# Editing a minibinder against a stress-response A/B barrel protein

The target is a stress-response A/B barrel domain-containing protein from leotiomyceta.

Target sequence: MIGCTRSQCMISPSKSLHVENTSISISSKSIVHCNAGALRQPTATMPILHIVLFEFKPSTTHAQVEDVCKRMVGLAEKCVHPTSQKPYMKSHGGGRDNSPEGHQGGFSHGFICEFQNTEDRKYYLEKDPAHLEFVASLDGIIQNARVVDFEPGVF

Starting binder: GEIEEAEAKIRRLKRMLRRAFIRFIEFIINNGPNGAGSPSYENEFRSHLRFIIILIRLLAHYRKKLKELKKAAQQ

Predicted starting complex, target first:
């Protein structure tokens, strides 16, 4: 049931995230009833944190796990934007789970990445050949992946 | 060199795409009649589709790269 479908672990449901134009943050519209309070709300773009968890297949060797993890962290260096030719995704590293609480749900490794904006994330998920090659290379290696994206402070 | 490497990548991606499509069809056949509409089925359906799309995009990328490499070699 779960086989190769987990190789797409790096793709987040970007379409459902933050699509809401700020019907909540209509700061400049003052639509009839805009007040100073609404205009004072920070509307600055916040970074997007991209949390990735991996579960590996039982057949995956320790050497393969280590290789995937190093390549996952290394994406921050290999993923460059076609226009600027510069890295656009930051890595905060990753590691093997050591939580004593027992809430891992089968996931053994976690990684934290960061995008400056939704446009960079969209490029990463849909176009960046280094990222897409990485995802394709996980076929037969990864049992499952879990991805959560959020803007810090946005609940 | 680079031409041969791109050609090998394309062949591998074609094989992966064929397998991914077969797995997708098998998933639909085996799970669709009773599972369609459930969150579990829909998540797995989307996961299969996303993987296929990734392979298609990679294949397009390397076909473009190969065309450019061959054009450069003719100069």
């Amino acid at each position: 049931m779960i086989g190769c479908t987990r190789s797409q672990c790096m793709i987040s449901p970007s379409k459902s995230l933050h699509v809401e134009n700020t019907s909540i943050s209509i700061s400049s519209k003052s639509i009839v009833h805009c007040n100073a309070g609404a205009l004072r709300q920070p509307t600055a773009t916040m970074p997007i944190l991209h949390i990735v968890l991996f579960e590996f297949k039982p057949s995956t060797t320790h050497a393969q796990v280590e290789d995937v993890c190093k390549r996952m962290v290394g994406l921050a260096e290999k993923c460059v934007h076609p226009t600027s030719q510069k890295p656009y995704m930051k890595s905060h590293g990753g590691g093997r789970d050591n939580s004593p609480e027992g809430h891992q749900g089968g996931f053994s490794h976690g990684f934290i990445c960061e995008f400056q904006n939704t446009e960079d994330r969209k490029y990463y998920l849909e176009k960046d050949p280094a990222h897409l090659e990485f995802v394709a290379s996980l076929d037969g290696i990864i049992q499952n992946a879990r991805v959560v994206d959020f803007e810090p402070g946005v609940f | 060199g680079e031409i041969e490497e791109a050609e090998a990548k394309i062949r591998r991606l074609k094989r992966m795409l064929r397998r991914a499509f077969i797995r997708f069809i098998e998933f639909i056949i085996n799970n669709g009649p009773n599972g369609a509409g459930s969150p579990s089925y829909e998540n797995e359906f989307r996961s299969h589709l996303r993987f296929i799309i990734i392979l298609i995009r990679l294949l397009a990328h390397y076909r473009k790269k190969l065309k450019e490499l061959k054009k450069a070699a003719q100069q």

All structures and binding changes here are computed predictions, and none has been checked by measurement.

## H61Y

H61Y, in the binder's second helix, has a neutral predicted influence on binding. Tyrosine rests against target Pro129 as histidine does, so either ring seems to suit the proline. The binder shifts, and its Arg57 loses a hydrogen bond to the backbone of target Glu126. The starting design remains the current lead.

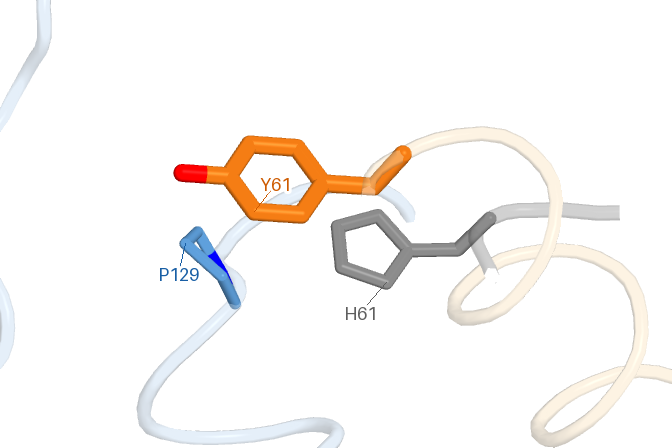
H61Y beside target Pro129, with the old side chain gray, the new one orange and target residues blue. Throughout, dashed lines are the polar contacts of just the one model drawn; a bond that most other predictions lack is treated as absent in the text.

## H48Y/F51L/L58H

With H48Y/F51L/L58H, predicted affinity falls sharply. In the current lead, His48 makes no lasting contact, Phe51 lies against target Ala136 and Asp139, and Leu58 against target Leu132 and Glu133. The variant has no reliable placement. A polar histidine may be a poor partner for Leu132, but the edits cannot be separated, and all are dropped.

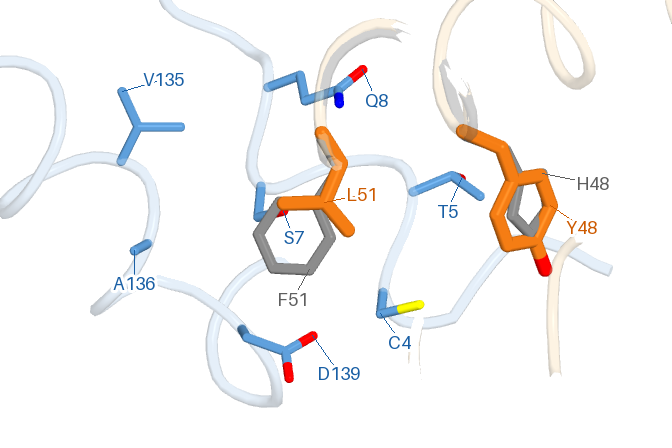
F51L and H48Y overlaid on the earlier pose, with target Val135, Ala136 and Asp139.

## R23K/E44Q/F51I

The predicted verdict on R23K/E44Q/F51I is reduced binding. The edits alter Arg23, a first-helix residue paired with target Asp139, along with the Phe51 ring and the unengaged Glu44. Lysine keeps the charge but offers fewer hydrogen bonds, and isoleucine covers less surface than phenylalanine. With no dependable pose, these remain guesses, and the current lead stays.

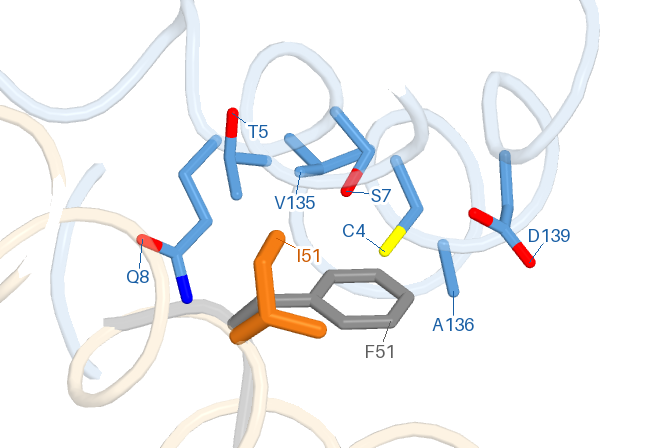
F51I overlaid on the earlier pose, near target Val135, Ala136 and Asp139.

## N43Q/R50Y/K71A

Introducing N43Q/R50Y/K71A is expected to leave binding intact. None of these second-helix positions holds a steady contact beforehand. The binder shifts and Tyr50 grazes target Leu125, apparently too lightly to matter, while Gln43 and Ala71 stay unengaged. The edits are not kept.

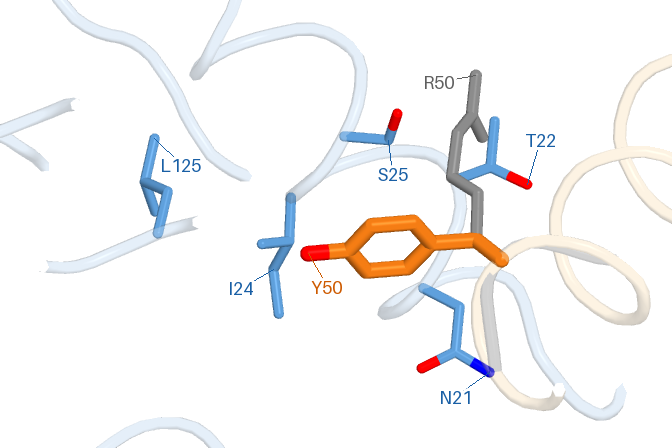
R50Y near target Leu125, with the old binder overlaid on the new pose.

## A20R/F51M/I54T

In the A20R/F51M/I54T variant, modelled recognition of the target is better. Arg20 forms a salt bridge with target Asp139 where alanine made no steady contact. Flexible Met51 keeps phenylalanine's contacts with Ala136 and Asp139, and the smaller Thr54 adds target Ala136 to isoleucine's partners, Leu132 and Val135.

The binder also repositions: its Met16 leaves Ala136, its Arg23 gives up Asp139, and its Arg57 moves its backbone hydrogen bond from target Glu126 to Leu125. Trimming bulk may let the helices settle together, though no edit can be credited alone. This candidate becomes the current lead.

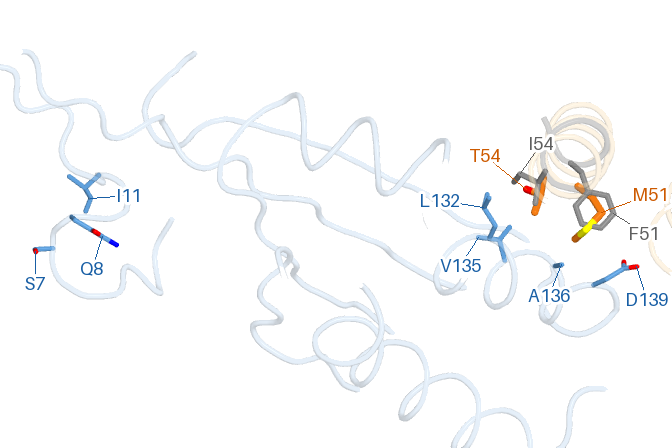
F51M and I54T with target Leu132, Val135, Ala136 and Asp139.

## M16R/L49R/H61Y

With M16R/L49R/H61Y, the binder is predicted to grip the target better. Unlike the now idle methionine, Arg16 lies against target Ala136, hydrogen-bonds to its backbone and forms a salt bridge with Asp139. Position 49 stays out of contact, and Tyr61 inherits histidine's place on target Pro129. Since H61Y alone was neutral earlier, Arg16 is the likeliest contributor. All three edits carry forward.

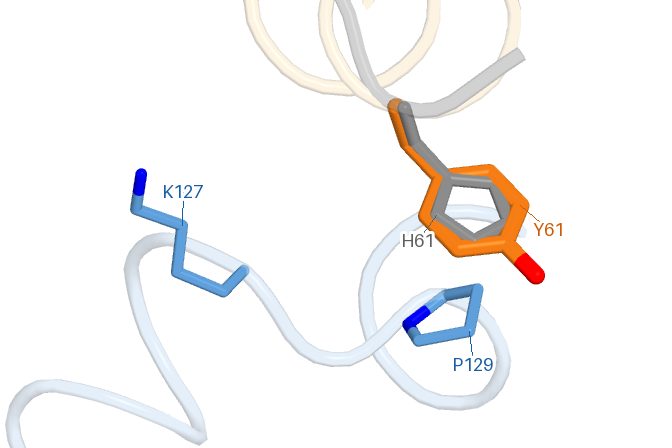
H61Y with target Lys127 and Pro129.

## K9Y/L55A/Y62W

K9Y/L55A/Y62W strongly disfavors predicted binding. In the current lead, Lys9 forms a salt bridge with target Glu133, Tyr62 hydrogen-bonds to the same residue, and Leu55 brushes target Ala136. The variant cannot be placed with confidence. Removing both the positive charge and the hydroxyl that serve Glu133 is a plausible cause, although alanine could also loosen the binder's own packing. The candidate is discarded.

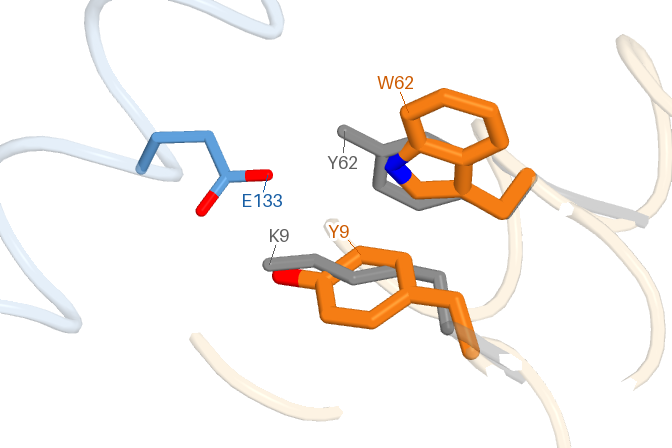
Y62W and K9Y overlaid on the earlier pose, around target Glu133.

## R50T

When R50T modifies the binder, its computed affinity rises. Arg50 lies against target Val135, whereas threonine only skims it. This lone edit earns the credit, yet the contacts do not explain the gain. A long, charged side chain may simply be awkward beside a nonpolar valine. Thr50 joins the current lead.

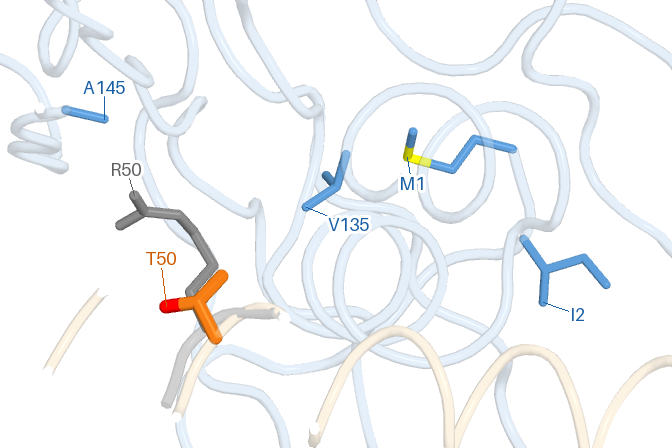
R50T with target Val135 and Ala145.

## R57L/Y61M/Y62M

The verdict on R57L/Y61M/Y62M is greatly reduced predicted binding. Leu57 keeps arginine's contact with target Leu132, but loses Glu126 and the hydrogen bond to the Leu125 backbone. Met61 still meets target Pro129, while Met62 lacks the hydroxyl that bonded to Glu133. Nonpolar contact appears to be a poor substitute for these polar links, and the current lead stands.

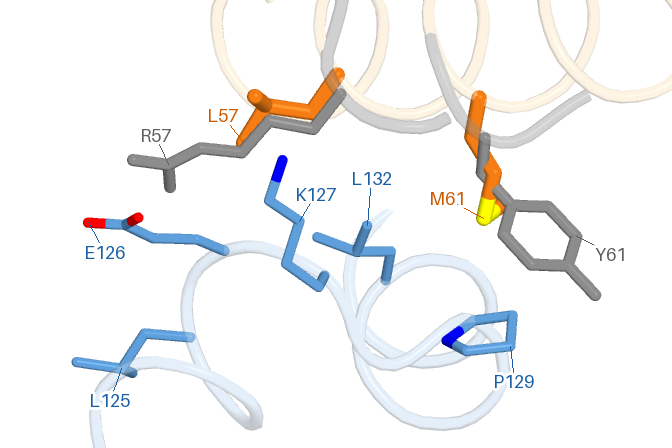
R57L and Y61M with target Leu125, Glu126, Pro129 and Leu132.

## I29R/N31E/I52V

Introducing I29R/N31E/I52V is predicted to raise binding. Positions 29 and 31 in the first helix and 52 in the second make no steady target contact before or after, and binder Arg16 even loses its salt bridge with target Asp139. The contacts leave the gain unexplained, though an effect on the binder's own fold is possible. This candidate becomes the current lead.

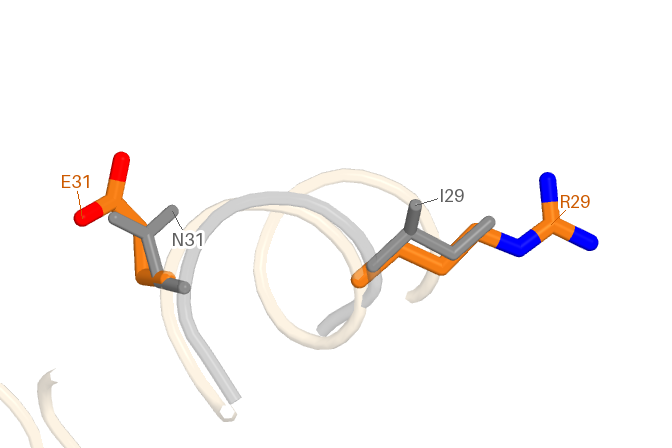
I29R and N31E, with no target residue close enough to draw.

## R46S/T54F/L58E

In the R46S/T54F/L58E variant, predicted recognition is far poorer. In the current lead, Arg46 hydrogen-bonds to Asn144 on a target strand, while Thr54 and Leu58 sit against the target helix bearing Leu132. No trustworthy pose emerges. Phenylalanine may crowd that helix, and glutamate would bring a negative charge beside target Glu133. None of the edits is retained.

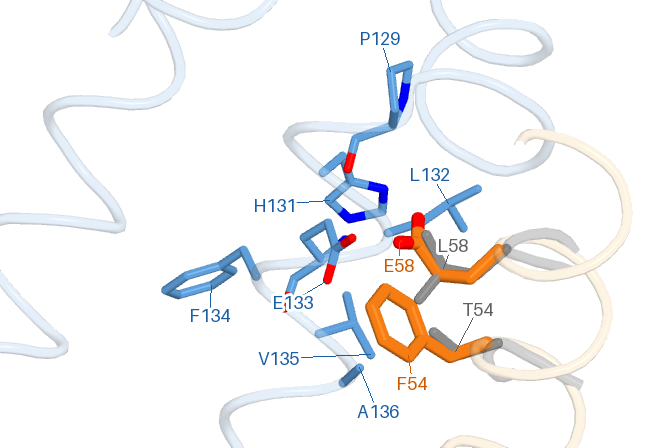
T54F and L58E overlaid on the earlier pose, with target Leu132, Glu133, Val135 and Ala136.

## N43T/T54Y/L58M

With N43T/T54Y/L58M, the modelled grip is much worse. Thr43 touches target Asn144 but loses the hydrogen bond that asparagine makes in the current lead. Tyr54 keeps target Leu132 and Val135 while trading Ala136 for His131, and Met58 retains leucine's partners. A ring at 54 again accompanies a large loss, suggesting limited room, though both such candidates also change Leu58. The current lead is unchanged.

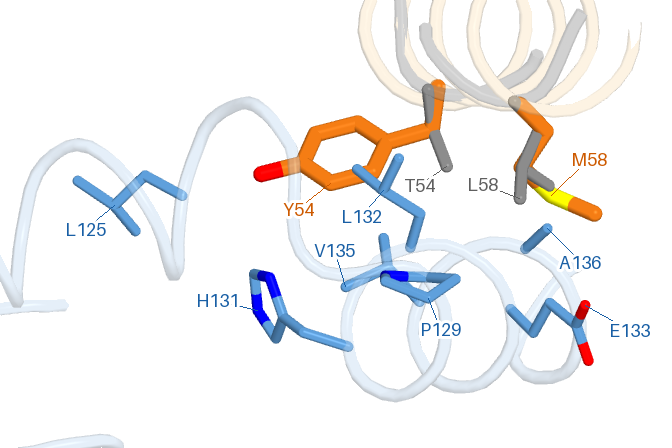
T54Y and L58M with target His131, Leu132, Glu133, Val135 and Ala136.

## R16Q/R46H/R57Q

R16Q/R46H/R57Q disfavors binding in the prediction. Gln16 loses the bond to the target's Ala136 backbone, and His46 loses the one to Asn144. Gln57 still lies against target Glu126 and Leu132 but no longer bonds to the Leu125 backbone, and the binder shifts. The shorter replacements probably lack arginine's reach, and they are set aside.

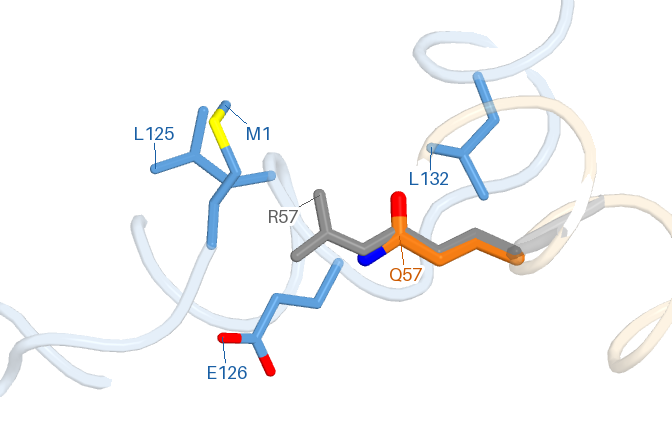
R57Q with target Leu125, Glu126 and Leu132.

## N43D/R46I/Y61I

When the binder takes N43D/R46I/Y61I, its predicted affinity holds steady. Asp43 preserves asparagine's contacts with target Asn144 and adds a salt bridge with target Arg146. Ile46 removes a positive charge near that arginine but gives up its own bond to Asn144. Ile61 touches target Lys127 as well as Pro129, while binder Met51 leaves Ala136. Gains and losses may cancel, and the current lead stays.

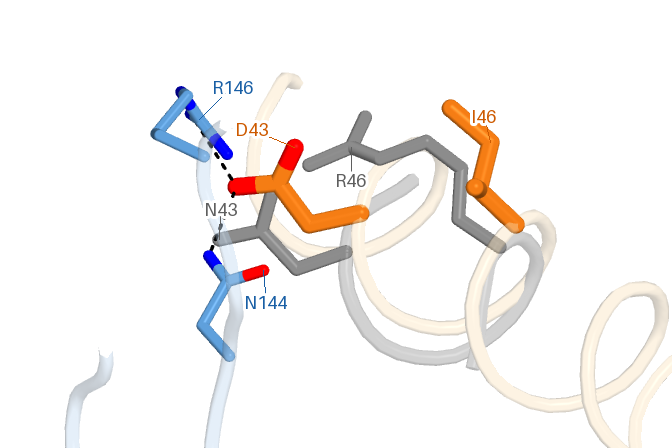
N43D and R46I with target Asn144 and Arg146.

## M51F/V52I/T54I

The computed verdict on M51F/V52I/T54I, which restores three starting residues, is reduced binding. Phe51 keeps target Asp139 but trades methionine's Val135 and Ala136 contacts for Leu138. Ile54 has the same partners as threonine, Ile52 has none, and binder Asn43 no longer nestles against target Asn144. The rigid ring may fit this pose less well than methionine. The reversions are not kept.

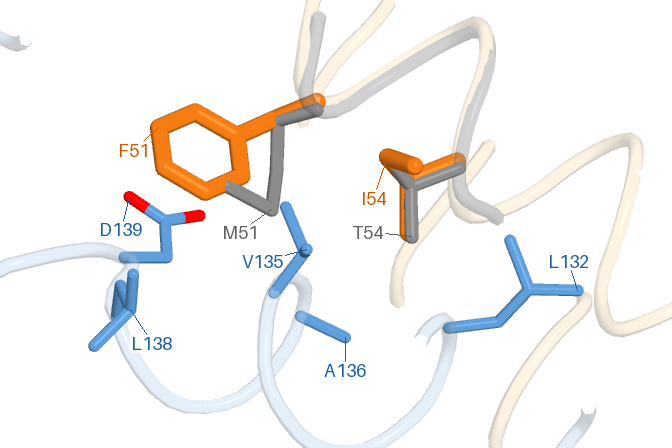
M51F and T54I with target Leu132, Val135, Ala136, Leu138 and Asp139.

## R20L/M51I/L58F

Introducing R20L/M51I/L58F is expected to lower binding greatly. Leu20 cannot replace arginine's salt bridge and only grazes target Asp139. Ile51 keeps Asp139 but loses Val135 and Ala136. Phe58 adds target Pro129 to leucine's contacts, yet binder Tyr62 loses its bond to Glu133, perhaps displaced by the larger ring. Both acidic target residues lose a polar partner, and the candidate is dropped.

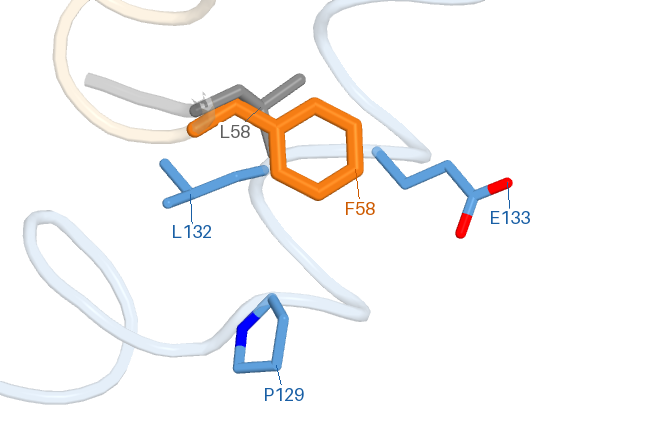
L58F with target Pro129, Leu132 and Glu133, the old binder overlaid on the new pose.

## R23N

In the R23N variant, predicted recognition is intact. Arg23 only brushes target Asp139 in the current lead, and asparagine makes no steady contact, while binder Arg16 regains its salt bridge there. With Arg16 and Arg20 nearby, Arg23 appears dispensable. The current lead stays as it is.

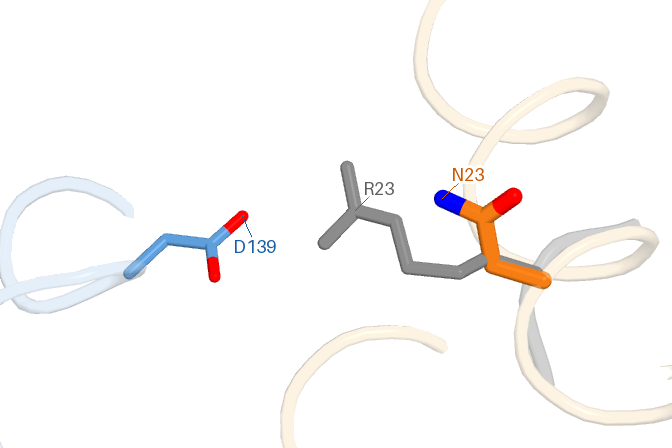
R23N near target Asp139.

## R57K/L58K/Y61N

With R57K/L58K/Y61N, the binder is predicted to grip far worse. The edits replace the arginine bonded to the target's Leu125 backbone, the leucine against Leu132 and the ring on Pro129. The variant finds no reliable pose. Charged or polar groups probably cover the leucine and proline poorly, and the edits are discarded.

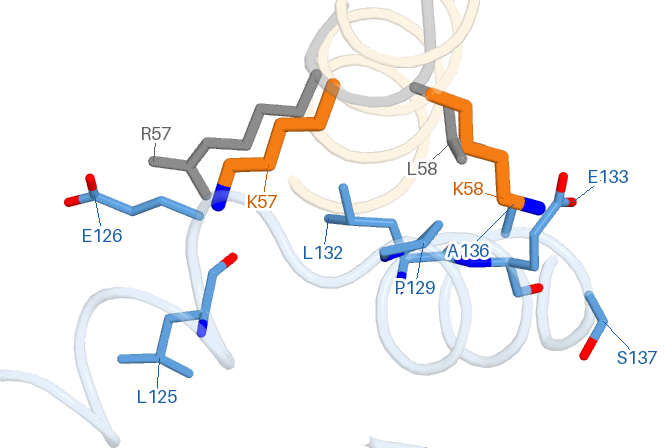
R57K and L58K overlaid on the earlier pose, with target Leu125, Glu126, Pro129, Leu132 and Glu133.

## The final design

The best design overall is the I29R/N31E/I52V candidate, which also carries A20R/F51M/I54T, M16R/L49R/H61Y and R50T. It is predicted to bind far better than the start, with a confidently modelled interface.

Final sequence: GEIEEAEAKIRRLKRRLRRRFIRFIEFIRNEGPNGAGSPSYENEFRSHRTMVITLIRLLAYYRKKLKELKKAAQQ

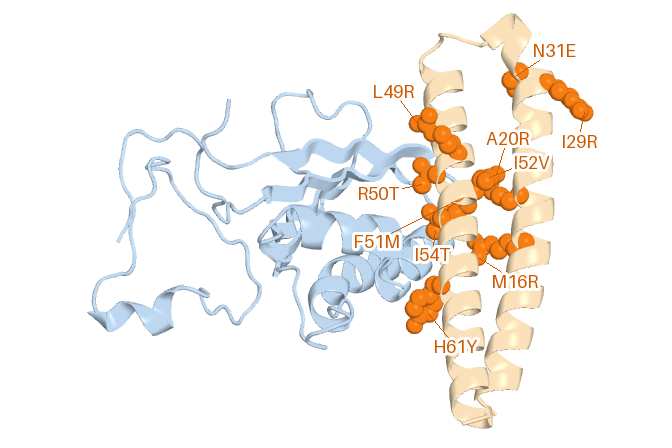
The final complex, with the target pale blue, the binder pale orange and side chains that differ from the start as orange spheres.

## What this target wants

The predictions favor modestly sized, uncharged side chains along the binder's second helix, facing target Leu132, Val135 and Ala136: flexible methionine at 51, threonine at 50 and 54, and leucine at 58. Target Pro129 accepts histidine, tyrosine or isoleucine at binder position 61.

Around this patch, they favor polar partners with enough reach. Binder Lys9 and Tyr62 serve target Glu133, Arg20 pairs with Asp139, and Arg16 and Arg57 bond to the target backbone at Ala136 and Leu125. Binder Asn43 and Arg46 engage target Asn144, although aspartate at 43 with isoleucine at 46 is also tolerated.

The changes to avoid are aromatic rings at 54, replacements for Leu58 or Arg57, and removal of the partners of Glu133 and Asp139. These warnings come from combined edits, so each position's share remains uncertain. Extra contact is no guarantee of a predicted gain, and some gains arrive with no new contact at all.